Researcher: The target is a DUF1902 domain-containing protein from Caldithrix sp. RBG_13_44_9, possibly just one domain of it: MRTLDKIVFRGYAKKEEDIWVAICIDLNIAAQGNGVKEAMDTCSEMISEYIEFVCKQYPDQLGKYIPRPAPKEFIEEYNQMMKLIIGKEESKKIPSKLWSYESENLALCGA

The starting nanobody is: QVQLVESGGGLVQPGRSLRLSCAASGYIFSYSLMAWYRQAPGKQRELVASIFTNGLTSYADSVKGRFTISRDNGKNTVYLQMNSLKPEDTAVYYCNVRYRDYWGQGTQVTVSS

A model of the two together, with the target as the first chain:
């Protein structure tokens, strides 16, 4: 069976009050943590669990559940951060961080 | 300060229904994977139901078709609708933020004739 070599799900992390939130915009999955790394790592674990669940329960319907995009306002926040990075806004520290989840197996659900 | 408060437990007859609620405060509820666990006397705590931030739900086989998890992000509340209750559903039910160590104190559900 031929599948994609690598699947990338896009996301970002931002600080809200005293916690960090990581949001995967391609799956609408989010996590929080006491720091940016914890939030991103937790979100990655949730993504892995979600993919495993969809693969087990809906193996013939993957396109219905993957992708499952976040609401427009989160996608717009991601795009705005991307524009700042591309526009080389290097004199100011970005209060947020871009991030992605990559599937390491040859197929989204394995093979 | 994170707080999870379960409610809605009680003593009911087999075949009846209960709805559990879990009110959350002190964290961003809409960014959380929420779950219900249960622990019967002498047994290990087991996962009953989960609801992802994107709304997809997952259930243990023993409750599938009888229990429904849902969330109201506006009220920071997660629910567990338990229908067709059986004596083996007797347990303390706990609300939990998955992948975080945030637990409520639990609410007792007893199903007995």

How does it sit?

Modeller: Every pose and outcome here reflects a structure prediction, not a laboratory measurement. Numbering is sequential along each chain, not by an antibody scheme. The binder's CDR1 and CDR2 lie along the target strand from Asn28 to Gln32, with CDR2 also covering target Tyr50 and Phe53. CDR3 meets the helix bearing target Met46 and Glu49. Each trial is compared with the reference, the best design so far.

Researcher: What do Ile28Thr and Asn54Gly do?

Modeller: Predicted affinity decreases sharply, and no reliable pose emerges. Ile28 in CDR1 only grazes target Gln32, but Asn54 in CDR2 hydrogen-bonds to the backbone of target Leu27 and Asn28 and rests against Tyr50 and Arg68. Losing that side chain is the likelier cause.

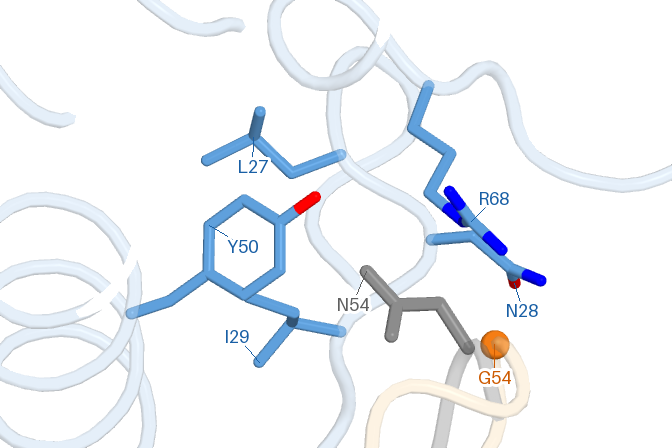
Asn54Gly, overlaid on the earlier pose near target Leu27, Asn28, Tyr50 and Arg68, with the old side chain gray, the new residue orange and the target blue. In every panel, a dashed line is a polar contact in that particular model; some don't hold up in repeat predictions, and the text doesn't count them.

Researcher: And Ser32Phe with Arg100Lys?

Modeller: This is a far poorer predicted binder, with no dependable pose. Ser32 in CDR1 brushes target Gln32, whose backbone accepts a hydrogen bond from Arg100 in CDR3. Lysine keeps the charge, so I suspect the phenyl ring crowds the strand.

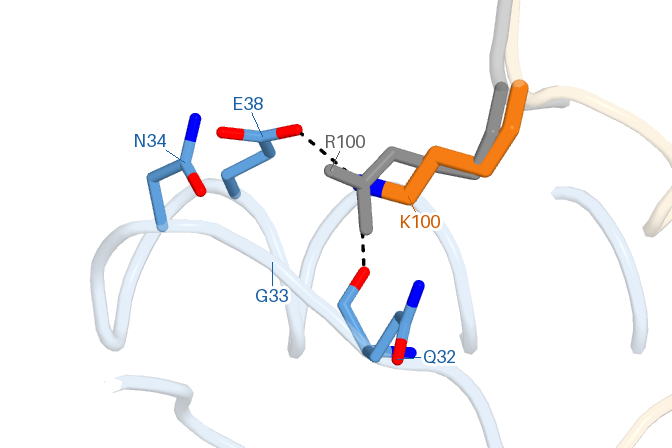
Arg100Lys beside target Gln32 and Glu38.

Researcher: Tyr31Pro and Tyr99Asn?

Modeller: Again predicted affinity decreases greatly, and the pose is uncertain. Tyr31 in CDR1 covers target Val21, Ile23, Ala30 and Phe74. Tyr99 in CDR3 lies on target Thr42, Glu45 and Met46 and hydrogen-bonds to Glu49. Losing either ring's packing could be responsible.

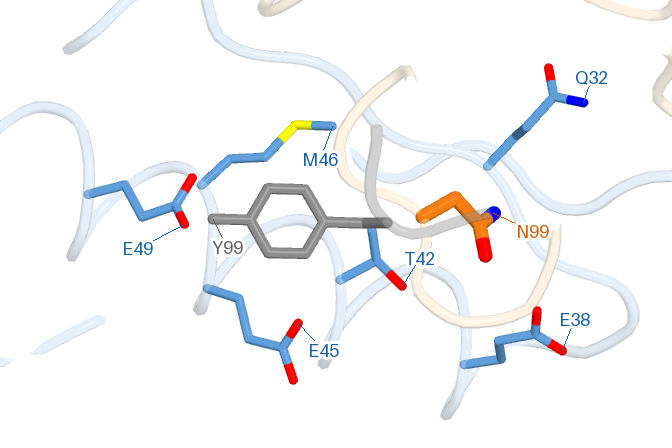
Tyr99Asn near target Thr42, Glu45, Met46 and Glu49.

Researcher: What about Ser32Gly and Ser58Asn?

Modeller: They give a better predicted binder, which becomes the reference. Gly32 lightly touches target Ala30 and Met46, while Asn58 in CDR2 rests on target Phe53 as serine does. Binder Tyr31 trades target Phe74 for Ala31. Glycine may let the loop settle against the strand, though the substitutions are not separated.

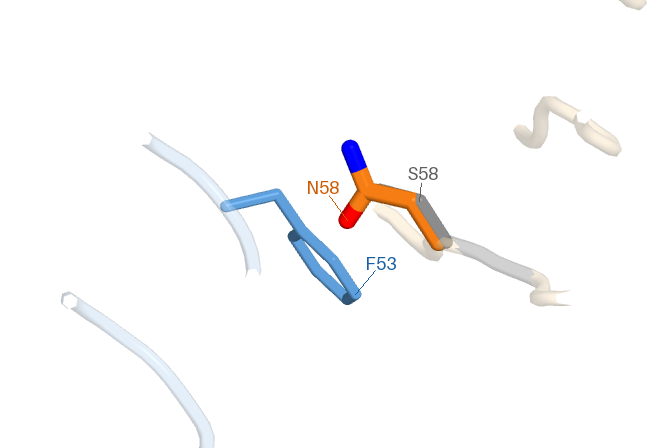
Ser58Asn against target Phe53.

Researcher: From there, Gly32Asn and Asn58Phe?

Modeller: Predicted affinity is essentially unchanged, so the reference stays. Asn32 hydrogen-bonds to target Gln32, and Phe58 spans target Phe53 and Gln57. However, binder Tyr27 and Ile28 lose contacts with that glutamine, perhaps cancelling the gains.

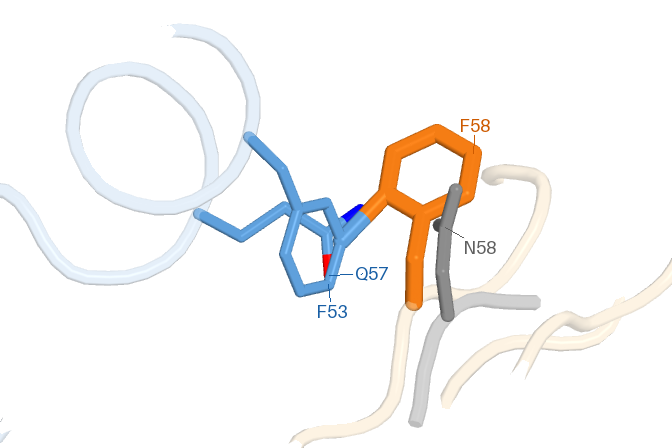
Asn58Phe with target Phe53 and Gln57.

Researcher: Ile28Arg together with Arg100Lys?

Modeller: Predicted affinity increases, and both carry forward. Arg28 exchanges isoleucine's packing on target Ile19 for a salt bridge with Glu16. Lys100 keeps arginine's bonds to target Gln32 and Glu38 and adds a hydrogen bond to Thr42. Either could help. Lysine's acceptability here also points to Phe32 as the earlier problem.

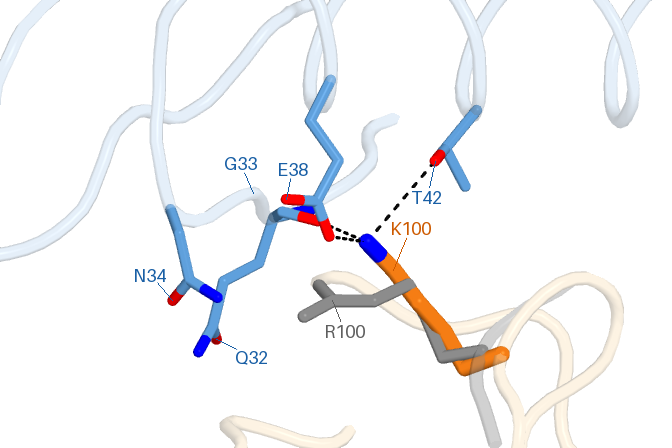
Arg100Lys among target Gln32, Glu38 and Thr42.

Researcher: How do Tyr27Asn and Leu56Phe fare?

Modeller: The variant is a poorer predicted binder. Tyr27 in CDR1 packs against target Gln32 and hydrogen-bonds to its backbone, whereas asparagine makes no lasting contact. In CDR2, Phe56 keeps leucine's contacts with target Tyr50, Phe53 and Tyr65 and adds Val54 and Tyr58. That extra packing apparently cannot offset a loosened CDR1.

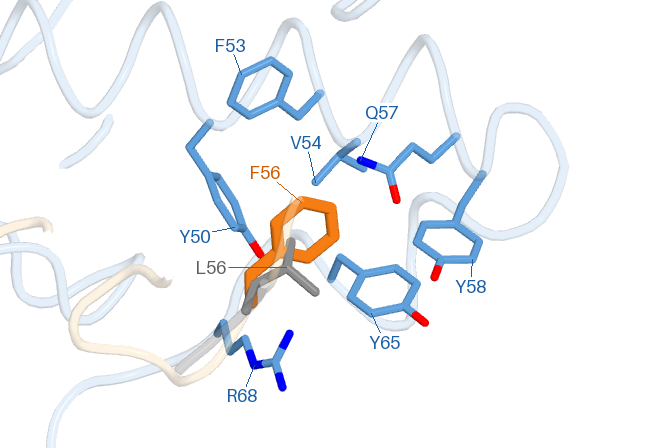
Leu56Phe among target Tyr50, Phe53, Val54, Tyr58 and Tyr65.

Researcher: Asn54Ala with Gly55Ile?

Modeller: Predicted affinity decreases steeply, without a trustworthy pose. Alanine cannot reproduce Asn54's side-chain hydrogen bonding. Gly55 merely skims target Arg68, but a branched residue there could strain the CDR2 turn.

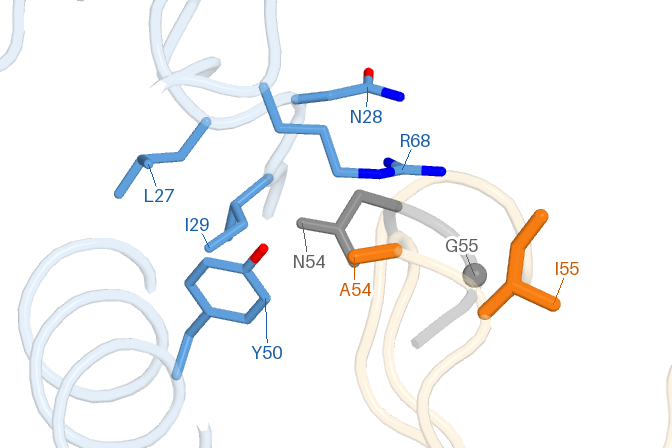
Asn54Ala and Gly55Ile near target Leu27, Asn28, Tyr50 and Arg68.

Researcher: Tyr31His and Leu33Ser?

Modeller: The result is a much poorer predicted binder. His31 retains target Val21 and Gln32 but loses tyrosine's hydrogen bond to Glu16 and its packing on Ala30 and Ala31. Ser33 in CDR1 hardly reaches target Met46, which leucine covers. Both smaller side chains probably leave nonpolar surface unfilled.

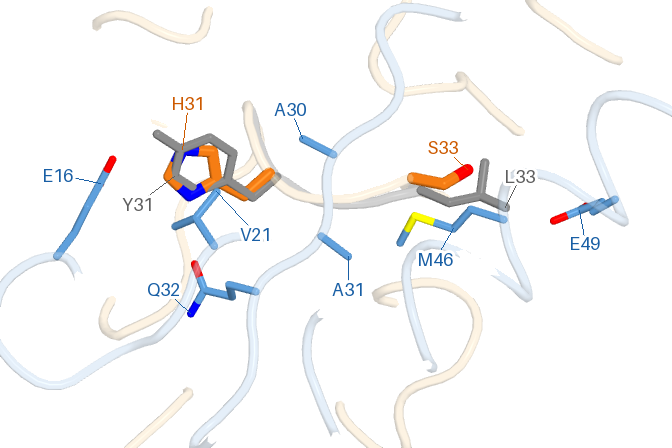
Tyr31His and Leu33Ser near target Glu16, Val21, Ala30 and Met46.

Researcher: What happens with Tyr27Leu and Leu33Met?

Modeller: Predicted affinity decreases. Met33 keeps target Met46 and reaches Glu49, but Leu27 cannot supply tyrosine's hydrogen bond and only brushes target Gln32. Binder Gly26 and Tyr31 also lose contacts with that glutamine, suggesting that Tyr27 steadies the loop.

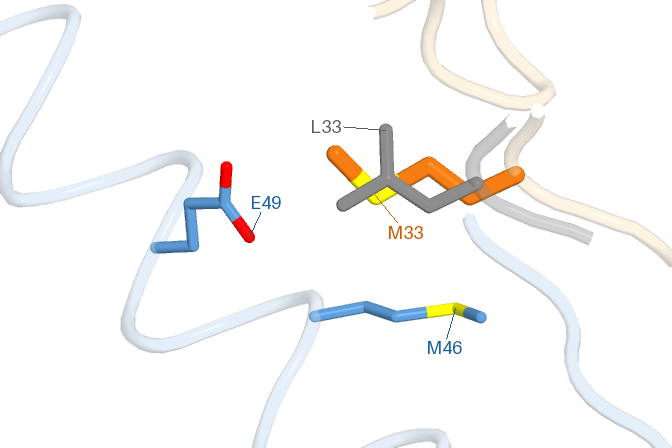
Leu33Met beside target Met46 and Glu49.

Researcher: Thr53Ala and Arg98Leu?

Modeller: These make a far poorer predicted binder, with no convincing pose. Thr53 in CDR2 hydrogen-bonds to the backbone of target Asn28 and Ala30, and Arg98 in CDR3 forms a salt bridge with target Glu49. Nonpolar side chains can do neither, and either loss might be decisive.

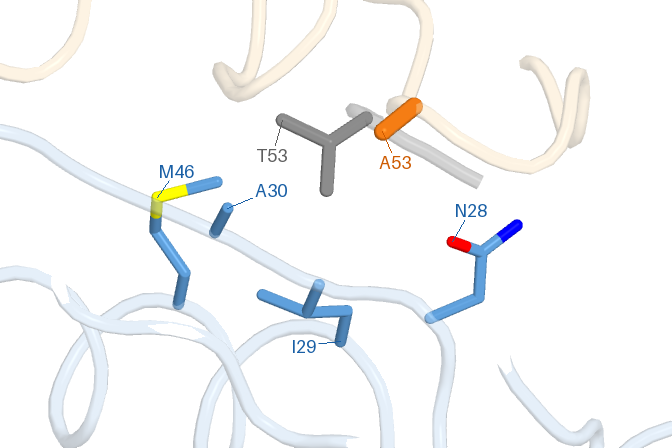
Thr53Ala near target Asn28, Ile29 and Ala30.

Researcher: Leu33Asn with Tyr99Leu?

Modeller: Predicted affinity stays about level, and neither is kept. Asn33 still touches target Met46 and adds a hydrogen bond to the Ala30 backbone. Leu99 gives up the bond to target Glu49 but lies on Thr42, Glu45 and Met46. Packing may therefore matter more at 99 than the hydroxyl does.

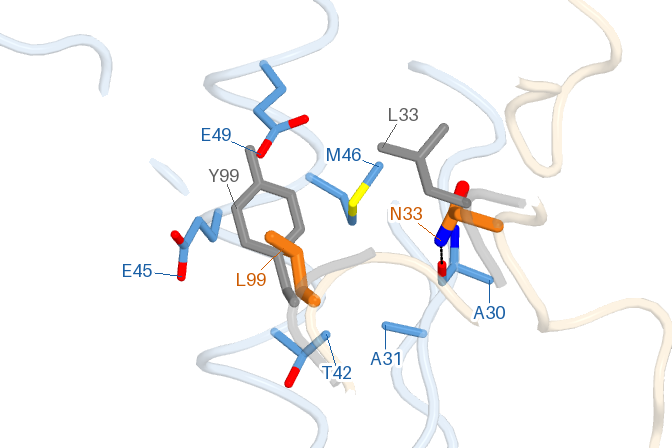
Tyr99Leu and Leu33Asn near target Ala30, Thr42, Glu45 and Met46.

Researcher: And Tyr99Lys with Lys100Ser?

Modeller: A large decrease in predicted affinity follows. Despite the acidic helix nearby, Lys99 only grazes target Glu45 and abandons Met46 and Glu49. Ser100 loses lysine's hold on target Gln32, Glu38 and Thr42, so much of CDR3's grip is gone.

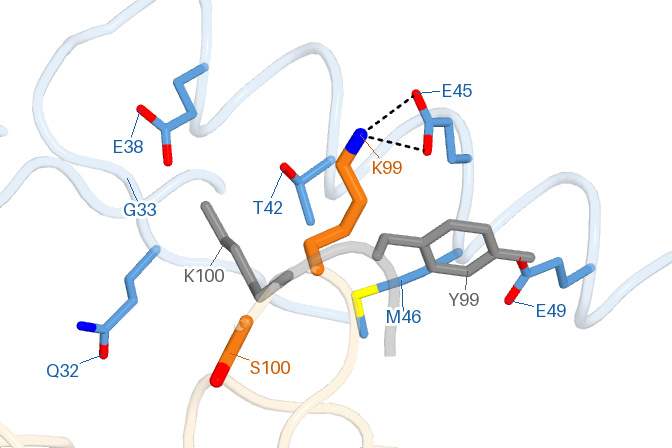
Tyr99Lys and Lys100Ser near target Glu38, Thr42, Glu45, Met46 and Glu49.

Researcher: Met34Val and Lys100Thr?

Modeller: This is a better predicted binder and becomes the reference. The substituted residues' own contacts do not explain it: neither methionine nor valine at 34 in CDR1 engages the target, and Thr100 just skims target Thr42, giving up lysine's bonds. A subtle repositioning may help, since binder Gly32 gains a backbone hydrogen bond with target Ala30, and binder Leu33 and Phe52 reach target Glu49 and Ile29 respectively. With lysine dispensable here, the preceding loss more plausibly comes from Tyr99Lys.

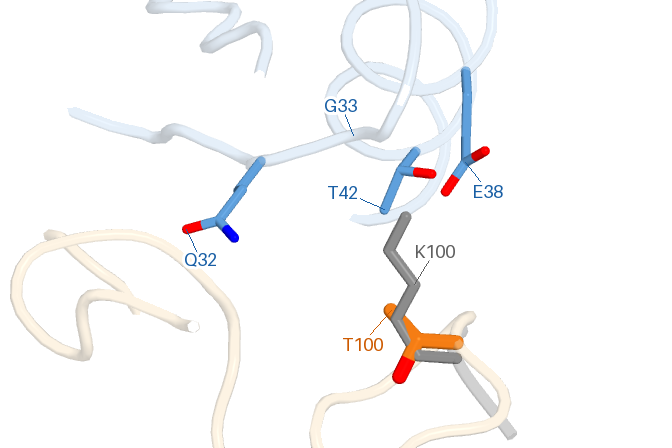
Lys100Thr near target Gln32, Glu38 and Thr42.

Researcher: Leu33Gln and Asn58Ser?

Modeller: Predicted affinity barely moves, so the reference stands. Gln33 keeps target Met46 and hydrogen-bonds to Glu49, where leucine simply packs. Ser58 rests on target Phe53 just as asparagine does. Both positions seem tolerant while that packing survives.

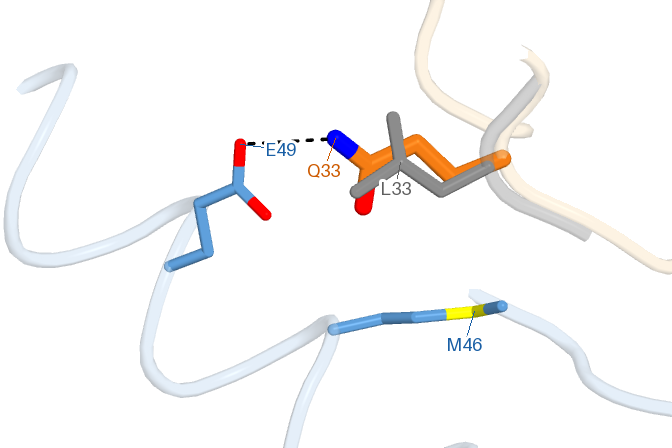
Leu33Gln beside target Met46 and Glu49.

Researcher: What of Tyr27Ser and Thr53Phe?

Modeller: Predicted affinity decreases heavily. Ser27 makes only glancing contacts, losing tyrosine's hold on target Gln32. Phe53 in the binder touches target Asn28 and Ala30 but lacks threonine's hydrogen bond to the Ala30 backbone. Binder Arg28 also loses its salt bridge with target Glu16. Both loops seem less well fastened to the strand.

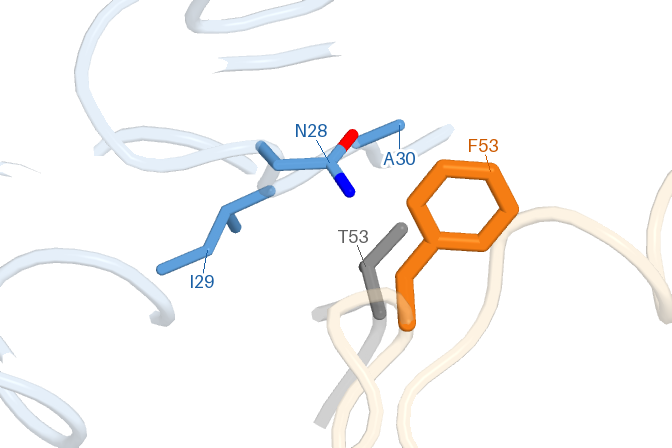
Thr53Phe against target Asn28, Ile29 and Ala30.

Researcher: Leu56Asp and Tyr102Arg?

Modeller: The pair yields a much poorer predicted binder whose pose cannot be trusted. Tyr102 in CDR3 only brushes target Asn34 and Glu38, whereas Leu56 nestles among target Tyr50, Phe53, Tyr58 and Tyr65. Putting a carboxylate among those rings is probably the greater cost.

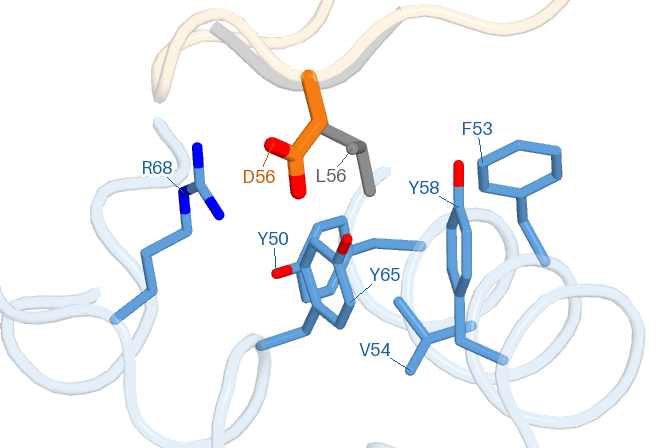
Leu56Asp, overlaid on the earlier pose among target Tyr50, Phe53, Tyr58 and Tyr65.

Researcher: Which design is best overall?

Modeller: The one carrying Ile28Arg, Ser32Gly, Met34Val, Ser58Asn and Arg100Thr. It is a far better predicted binder than the start, with a confidently modelled interface.

Its sequence is: QVQLVESGGGLVQPGRSLRLSCAASGYRFSYGLVAWYRQAPGKQRELVASIFTNGLTNYADSVKGRFTISRDNGKNTVYLQMNSLKPEDTAVYYCNVRYTDYWGQGTQVTVSS

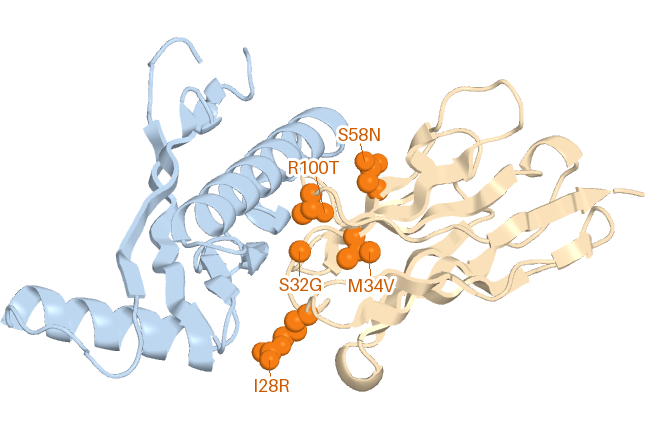
The whole final complex, with the target pale blue, the binder pale orange and the side chains that differ from the start as orange spheres.

Researcher: So what does this target want from a binder?

Modeller: The predictions favor hydrogen bonds to the target backbone from Leu27 to Gln32, supplied by binder Tyr27, Thr53 and Asn54, with a compact residue at 32. They favor binder Tyr31 over target Val21 and Ala30, Phe52 against target Tyr50, and hydrophobic Leu56 in the aromatic cluster. Position 99 suits tyrosine or leucine against target Met46, while binder Arg28 and Arg98 complement target Glu16 and Glu49. Position 33 accepts medium-sized side chains that reach Met46, and 58 and 100 are fairly permissive.

They disfavor replacing Tyr27, Tyr31, Thr53 or Asn54 as tried here, a bulky ring at 32, a charge at 56, and asparagine or lysine at 99. Because the substitutions come in pairs, these single-position preferences remain inferences.